Tuning a nanobody against a bacterial ribonuclease P protein

The target is the protein component of bacterial ribonuclease P: MLPREHRLTSGEDFRSATRHGRRAGTRTLVAHLWVPSEELPARVGFVVSKAVGPAVTRNRVKRRLRHLAREQVSSLPGSAVLVIRALPASADASYDELGRDLATALERIS

The starting binder is a nanobody: QVQLVESGGGLVQAGGSLRLSCAASGRTDDIDTVGWFRQAPGKEREFVAAILWDIDITYYADSVKGRFTISRDNAKNTVYLQMNSLKPEDTAVYYCAADTKGRFLGTSESDYDYWGQGTQVTVSS

A model of the two together, with the target as the first chain:
Amino acid sequence: MLPREHRLTSGEDFRSATRHGRRAGTRTLVAHLWVPSEELPARVGFVVSKAVGPAVTRNRVKRRLRHLAREQVSSLPGSAVLVIRALPASADASYDELGRDLATALERIS
Amino acid sequence: QVQLVESGGGLVQAGGSLRLSCAASGRTDDIDTVGWFRQAPGKEREFVAAILWDIDITYYADSVKGRFTISRDNAKNTVYLQMNSLKPEDTAVYYCAADTKGRFLGTSESDYDYWGQGTQVTVSS
Repeated sequence: MLPREHRLTSGEDFRSATRHGRRAGTRTLVAHLWVPSEELPARVGFVVSKAVGPAVTRNRVKRRLRHLAREQVSSLPGSAVLVIRALPASADASYDELGRDLATALERIS
Repeated sequence: QVQLVESGGGLVQAGGSLRLSCAASGRTDDIDTVGWFRQAPGKEREFVAAILWDIDITYYADSVKGRFTISRDNAKNTVYLQMNSLKPEDTAVYYCAADTKGRFLGTSESDYDYWGQGTQVTVSS
């Protein structure tokens, strides 16, 4: 579980990241990275749309991505806002596949 | 295939509070965002607030920041709008809307594909 200081809660920052941030897509997910001018800890948000599957599946994918992102949060630029959007393929992906895709996406947008 | 029913409107004195509810039914797993809009007489419908269905991330119009709070109870498939410090200019029909197309926290009417019938809020001076 991500510490509270690393959880994205601002709708303004969410919209900025998804609309104006740097973007990288993989088979299972899209990452959006935006670096505001403020000096705040890095924050991460997750979006799992209906296209991924039923609520049980979406919750499982969200929990896996949350855990994987915790391992990556220390490597983000300070103040970064990261939004991770799960794609339909994430429903059937292994944990390791999700982790590789997240690492790949973060390398591309860093 | 999403139905939305607003409730909780009424007459309230300036400075008072009301809580609106938006009950969703049908294919509620398809919902990505729920938003509140309002329309005063003779004006166009305007954005008030939005919340993501699956995570507690919210966005507010500047005119209501600090006074209104949007929240959800997904066990009841219901979104709430707590309206505090009400002003006469908040008088309007309030509409609940649902986005099932992945628009996430949209502020335009076109970002939402299902709409409720509206509930009247009247703030007297």

The target site pairs a nonpolar patch around Phe14 and Val47 with many basic residues, including Arg15, Arg19, Lys50, Arg58, Lys62 and Arg85. The binder meets it with all three CDR loops. Numbering is sequential along each chain, and mutated residues always belong to the binder, their contact partners to the target.

Every structure and binding outcome here is a computer prediction, not a measurement. Each step mutates the baseline, the best design so far.

Step 1 puts tyrosine in place of Asp32, methionine in place of Ile55 and aspartate in place of Gly102. Asp32 grazes the target's Ser49 and Lys50, Ile55 grazes Phe46, and Gly102 has no steady partner. There is reason to expect stronger binding, and this becomes the baseline. The pose shifts: Met55 rests on Val47, Asp102 forms a salt bridge with Arg85, and the binder's Asp54 settles against Ser49 and Lys50, while Tyr32 makes no lasting contact. The new charge pair may help, but no mutation is isolated.

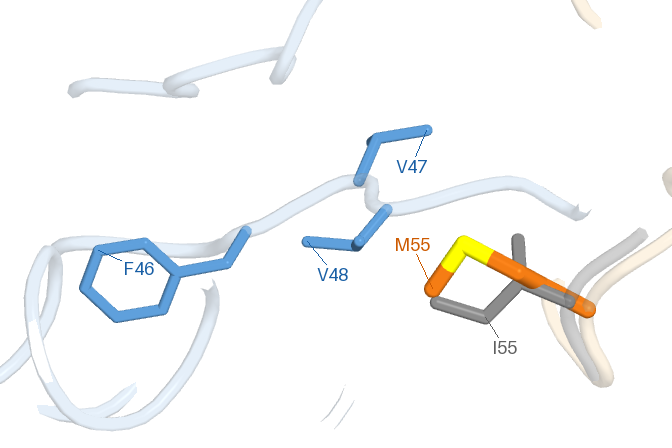
Methionine in place of Ile55 near target Phe46, Val47 and Val48, with the old side chain gray, the new one orange and target residues blue. Dashes in these pictures mark polar contacts in a single prediction; the description keeps to bonds found in a majority of the models.

Step 2 tries glutamate in place of Asp54 in CDR2 and tyrosine in place of Phe104 in CDR3. Asp54 touches Ser49 and holds Lys50 by a salt bridge and a hydrogen bond; Phe104 lies against Phe14, Arg15, Thr18, Val47 and Arg85. The predicted hold is looser. Glu54 pairs with Arg58 and Lys62 instead, and Tyr104 keeps only Phe14 and Val47, so lost packing may be the cost.

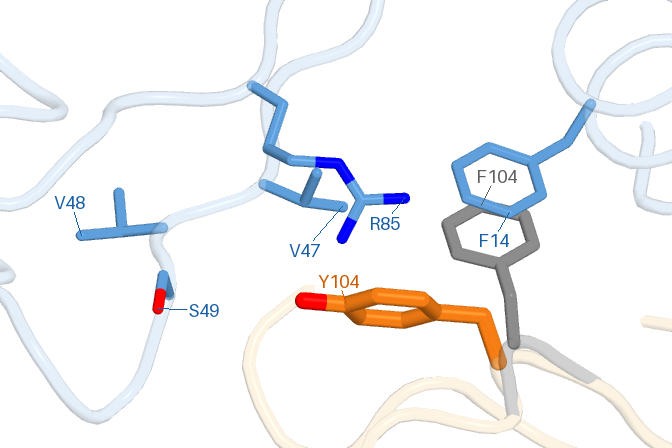
Tyrosine in place of Phe104, near target Phe14, Val47 and Arg85.

Step 3 combines phenylalanine in place of Leu52, which has no steady contact, with glutamate in place of Asp54, the partner of Lys50. In the model, this seems to disfavor complex formation. Phe52 reaches Val47 and Ser49, and Glu54 pairs with Lys50 and Arg58. The hydrogen bond to the Lys50 backbone disappears, which may matter in this pose.

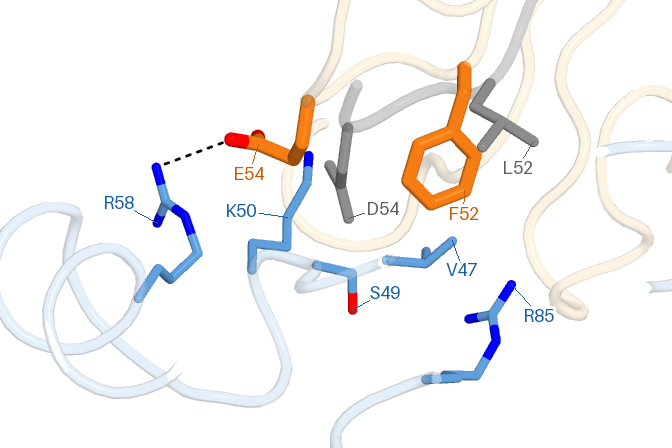
Phenylalanine and glutamate in place of Leu52 and Asp54, near target Val47, Lys50 and Arg58.

Step 4 repeats those two mutations and adds phenylalanine in place of Asp29, a CDR1 residue currently without a partner. The prediction is a loss of affinity. The backbones of Phe29 and its neighbor Ile31 bond to the target's Lys50, apparently too little to compensate.

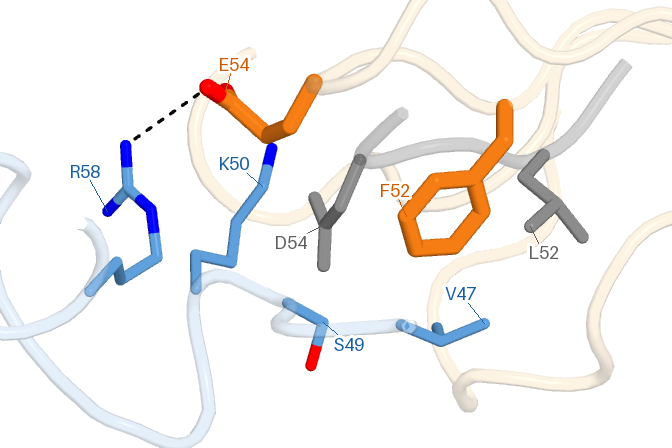
Phenylalanine and glutamate in place of Leu52 and Asp54, near target Ser49, Lys50 and Arg58.

Step 5 puts histidine in place of Asp54, beside Ser49 and Lys50, and valine in place of Thr58, which skims Gly11 and Glu12. This binder is expected to bind less tightly. Val58 changes little, while His54 touches Lys50 without the salt bridge or hydrogen bond, suggesting that an acid suits this spot better.

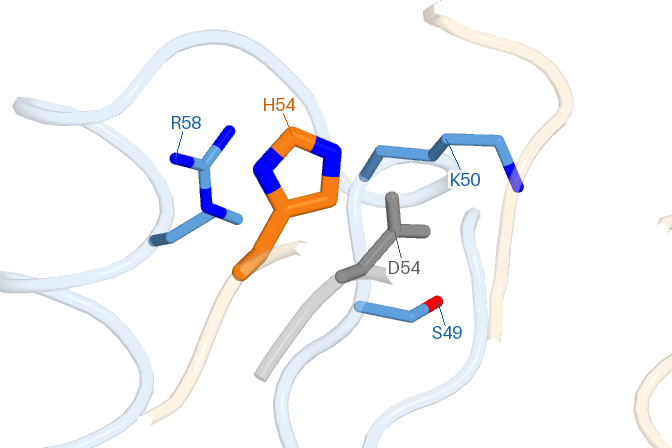
Histidine in place of Asp54, near target Ser49, Lys50 and Arg58.

Step 6 brings phenylalanine in place of both Asp29 and Leu52, neither in steady contact, and tyrosine in place of Phe104 on the nonpolar patch. Computed affinity falls sharply. No reliable pose emerges, so contacts cannot explain the drop.

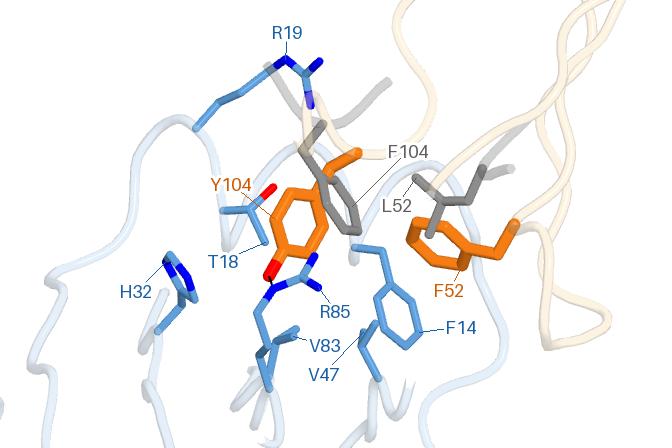
Phenylalanine and tyrosine in place of Leu52 and Phe104, near target Phe14, Val47 and Arg85.

Step 7 tries alanine in place of Met55 and tyrosine in place of Phe104, both of which touch Val47. Stronger binding is expected, and both mutations join the baseline. Ala55 loses contact, while Tyr104 lies on Phe14, Val47 and Arg85. The pose shifts, drawing in CDR1: Asp29 pairs with the target's Arg58, and Tyr32 leans on Lys50 and bonds to its backbone. Since Tyr104 also appears in two losing steps, the gain may depend on the smaller residue at 55.

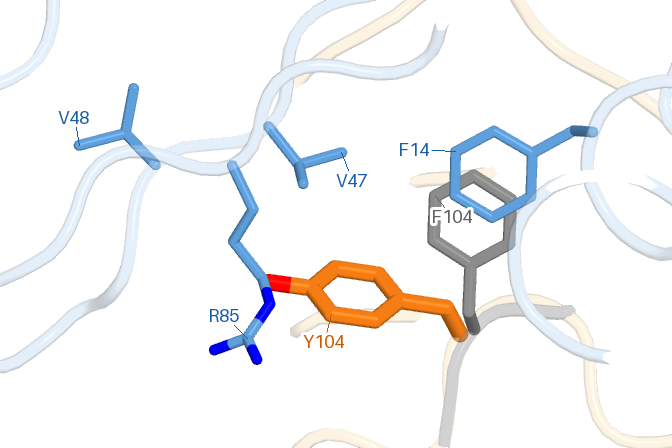
Tyrosine in place of Phe104, near target Phe14, Val47, Val48 and Arg85.

Step 8 puts phenylalanine in place of both Asp29 and Leu52, and methionine in place of Val34. Asp29 now holds Lys50 and Arg58, Leu52 touches Phe14, and Val34 has no steady partner. The modelled hold is much looser. The pose is uncertain, though losing the Arg58 salt bridge is a plausible cost.

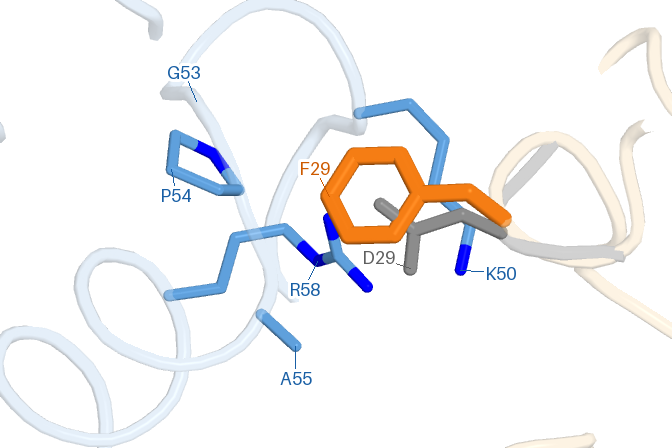
Phenylalanine in place of Asp29, near target Lys50 and Arg58.

Step 9 places leucine at both Ile57 and Tyr59, with threonine in place of Gly106. Ile57 covers Leu8, Thr9 and Phe14; Tyr59 covers Gly11, Glu12 and Arg15; Gly106 brushes Arg15 and Arg19. The model suggests this strongly disfavors complex formation. Both leucines keep the same partners and Thr106 still brushes Arg15, so the contacts leave the loss unexplained.

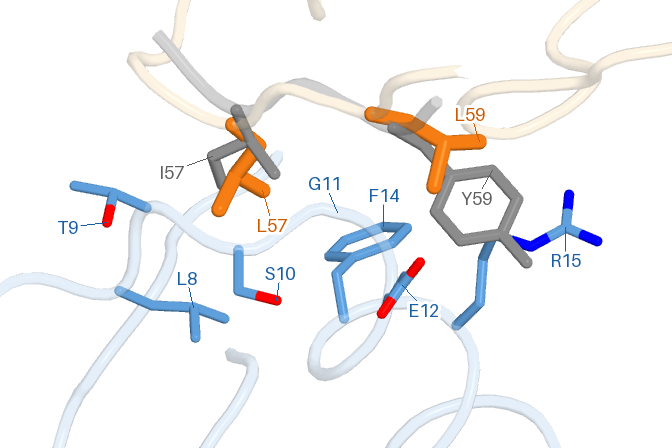
Leucine in place of Ile57 and Tyr59, near target Leu8, Glu12, Phe14 and Arg15.

Step 10 revisits phenylalanine in place of Leu52 and glutamate in place of Asp54. Here Leu52 touches Phe14, while Asp54 pairs with Lys50 and Arg58 and bonds through its backbone to Lys62. The prediction is a large affinity loss. Nothing in the contacts accounts for it: Glu54 keeps those partners, and Phe52 adds Val47.

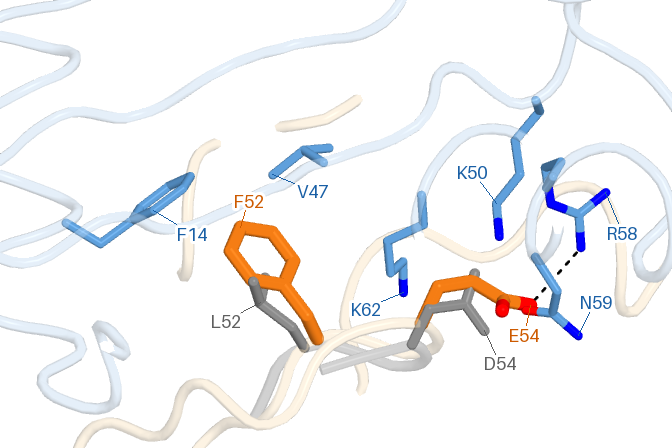
Phenylalanine and glutamate in place of Leu52 and Asp54, near target Phe14, Val47, Lys50 and Arg58.

Step 11 tries serine in place of Asp56, which grazes Thr9, and threonine in place of Leu105, which nestles against Gly11, Phe14 and Arg15. This binder is expected to bind far less tightly. It has no dependable pose; a shorter, more polar residue at 105 may cover the target helix poorly.

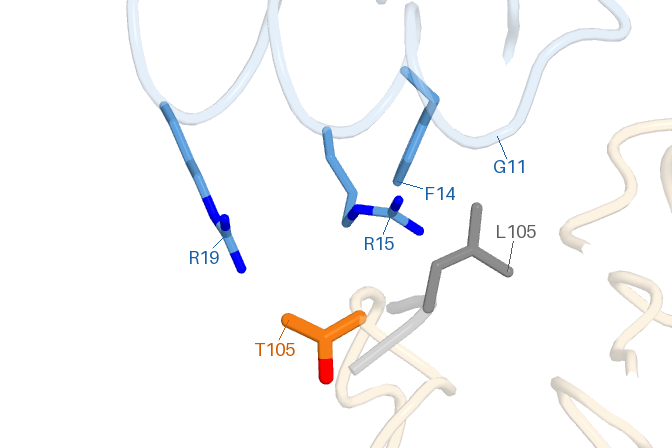
Threonine in place of Leu105, near target Gly11, Phe14 and Arg15.

Step 12 puts tryptophan in place of both Asp29 and Asp102, and valine in place of Tyr104. Asp29 holds Lys50 and Arg58, Asp102 now only skims Arg85, and Tyr104 covers Phe14, Val47 and Arg85. Computed affinity falls. Trp29 meets Lys50 and Ala51, Trp102 spreads over the target's Thr18, His32, Val47 and Arg85, and Val104 makes just a backbone bond to Arg19. The added bulk may not repay the lost Arg58 salt bridge and tyrosine ring.

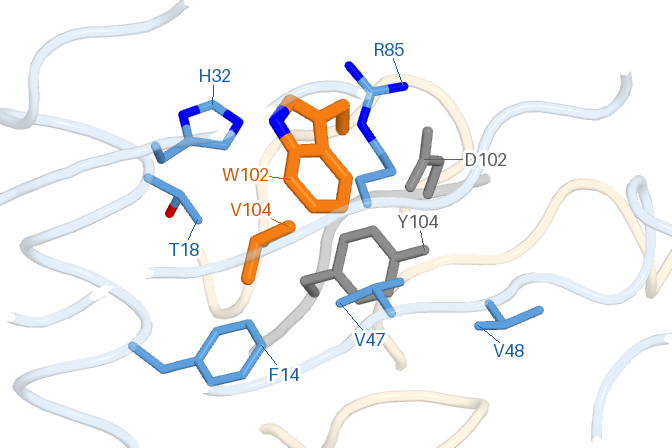
Tryptophan and valine in place of Asp102 and Tyr104, near target Thr18, His32, Val47 and Arg85.

Step 13 combines valine in place of Thr33, which has no steady contact, with phenylalanine in place of Leu52, on Phe14, and glutamate in place of Asp54, by Lys50 and Arg58. There is reason to expect stronger binding, and all three enter the baseline. Phe52 and Glu54 make the same contacts as in step 10, so the difference comes from Val33, which has no steady partner either. It may act indirectly on loop shape, though the contacts cannot show this.

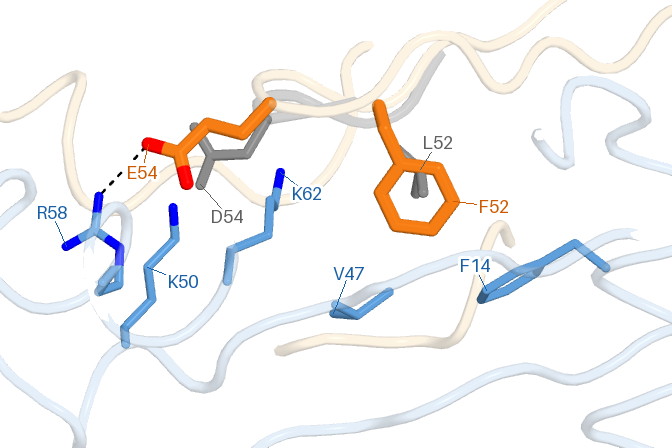
Phenylalanine and glutamate in place of Leu52 and Asp54, near target Phe14, Val47, Arg58 and Lys62.

Step 14 tries tyrosine in place of Asp29 and lysine in place of Tyr32. Both old residues hold Lys50, and Asp29 also pairs with Arg58. The predicted hold is far looser, with no trustworthy pose. Making CDR1 more positive beside basic target residues is a likely liability.

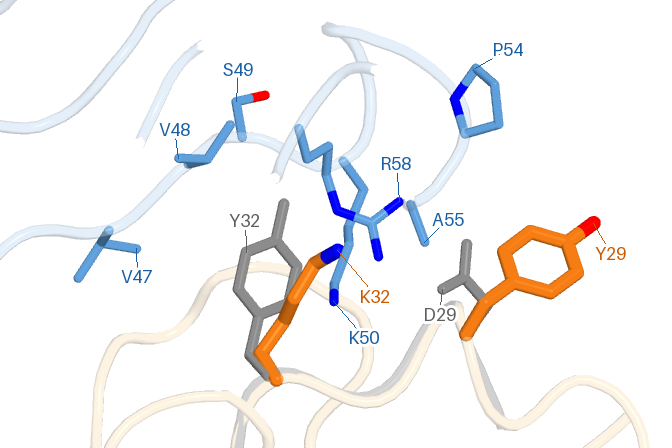
Tyrosine and lysine in place of Asp29 and Tyr32, near target Lys50 and Arg58.

Step 15 puts methionine in place of Glu54, glycine in place of Asp102 and phenylalanine in place of Tyr104. Glu54 pairs with Lys50 and Arg58, while Asp102 and Tyr104 both bond to Arg85. In the model, this seems to strongly disfavor the complex. The pose is unresolved, but removing two acids and a hydroxyl probably sacrifices those bonds.

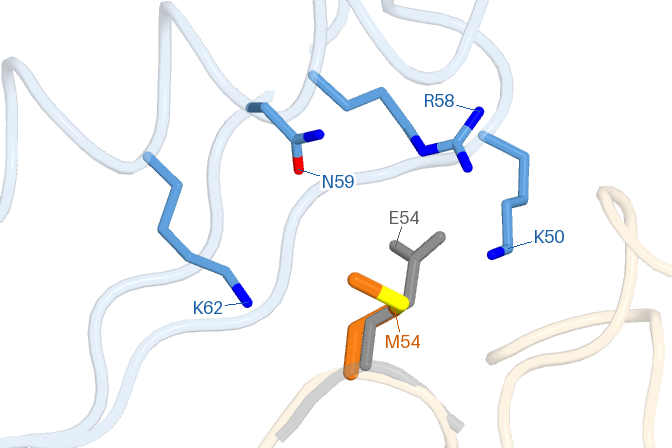
Methionine in place of Glu54, near target Lys50, Arg58 and Lys62.

Step 16 brings phenylalanine in place of Ile57, asparagine in place of Arg103 and glycine in place of Leu105. Ile57 and Leu105 both press on Phe14, and the Arg103 backbone bonds to Arg19. The prediction is a large affinity loss. No clear pose emerges; disrupted packing around Phe14 is one possible cause.

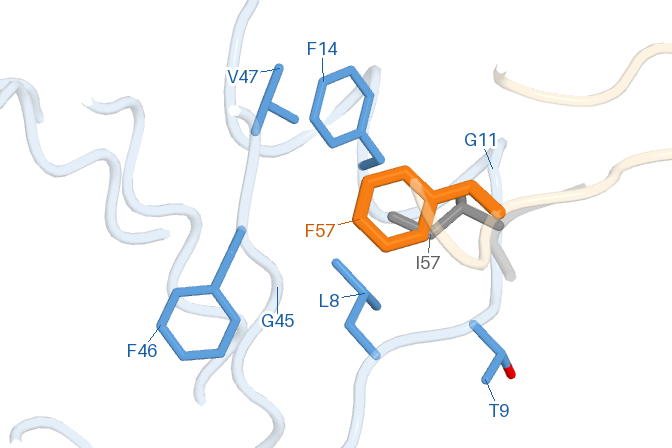
Phenylalanine in place of Ile57, near target Leu8, Thr9 and Phe14.

The best design comes from step 13 and is predicted to bind far better than the start. It carries Tyr32, Val33, Phe52, Glu54, Ala55, Asp102 and Tyr104: QVQLVESGGGLVQAGGSLRLSCAASGRTDDIYVVGWFRQAPGKEREFVAAIFWEADITYYADSVKGRFTISRDNAKNTVYLQMNSLKPEDTAVYYCAADTKDRYLGTSESDYDYWGQGTQVTVSS

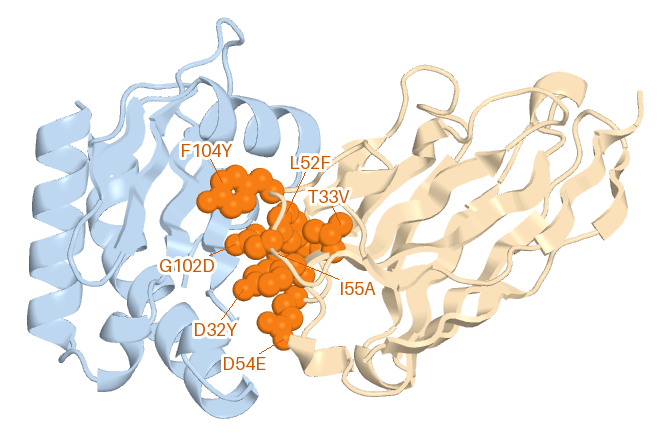
The final complex, with the target pale blue, the binder pale orange and side chains that differ from the start as orange spheres.

The predictions favor acids facing this target's basic residues: binder Asp29 at Arg58, Glu54 at Lys50 and Arg58, and Asp102 at Arg85. They favor nonpolar cover for the target's Phe14 from Phe52, Ile57 and Leu105, and tyrosines at binder positions 32, 59 and 104 lying against Lys50, Arg15 and Arg85 respectively. Context matters, since Phe52 and Glu54 come out ahead only with Val33, and Tyr104 only with Ala55.

Judging from mutations made in groups, the predictions argue against trading those acids for neutral side chains, adding positive charge near the target's Lys50, shrinking binder positions 104 or 105, or reshaping Ile57 and Tyr59.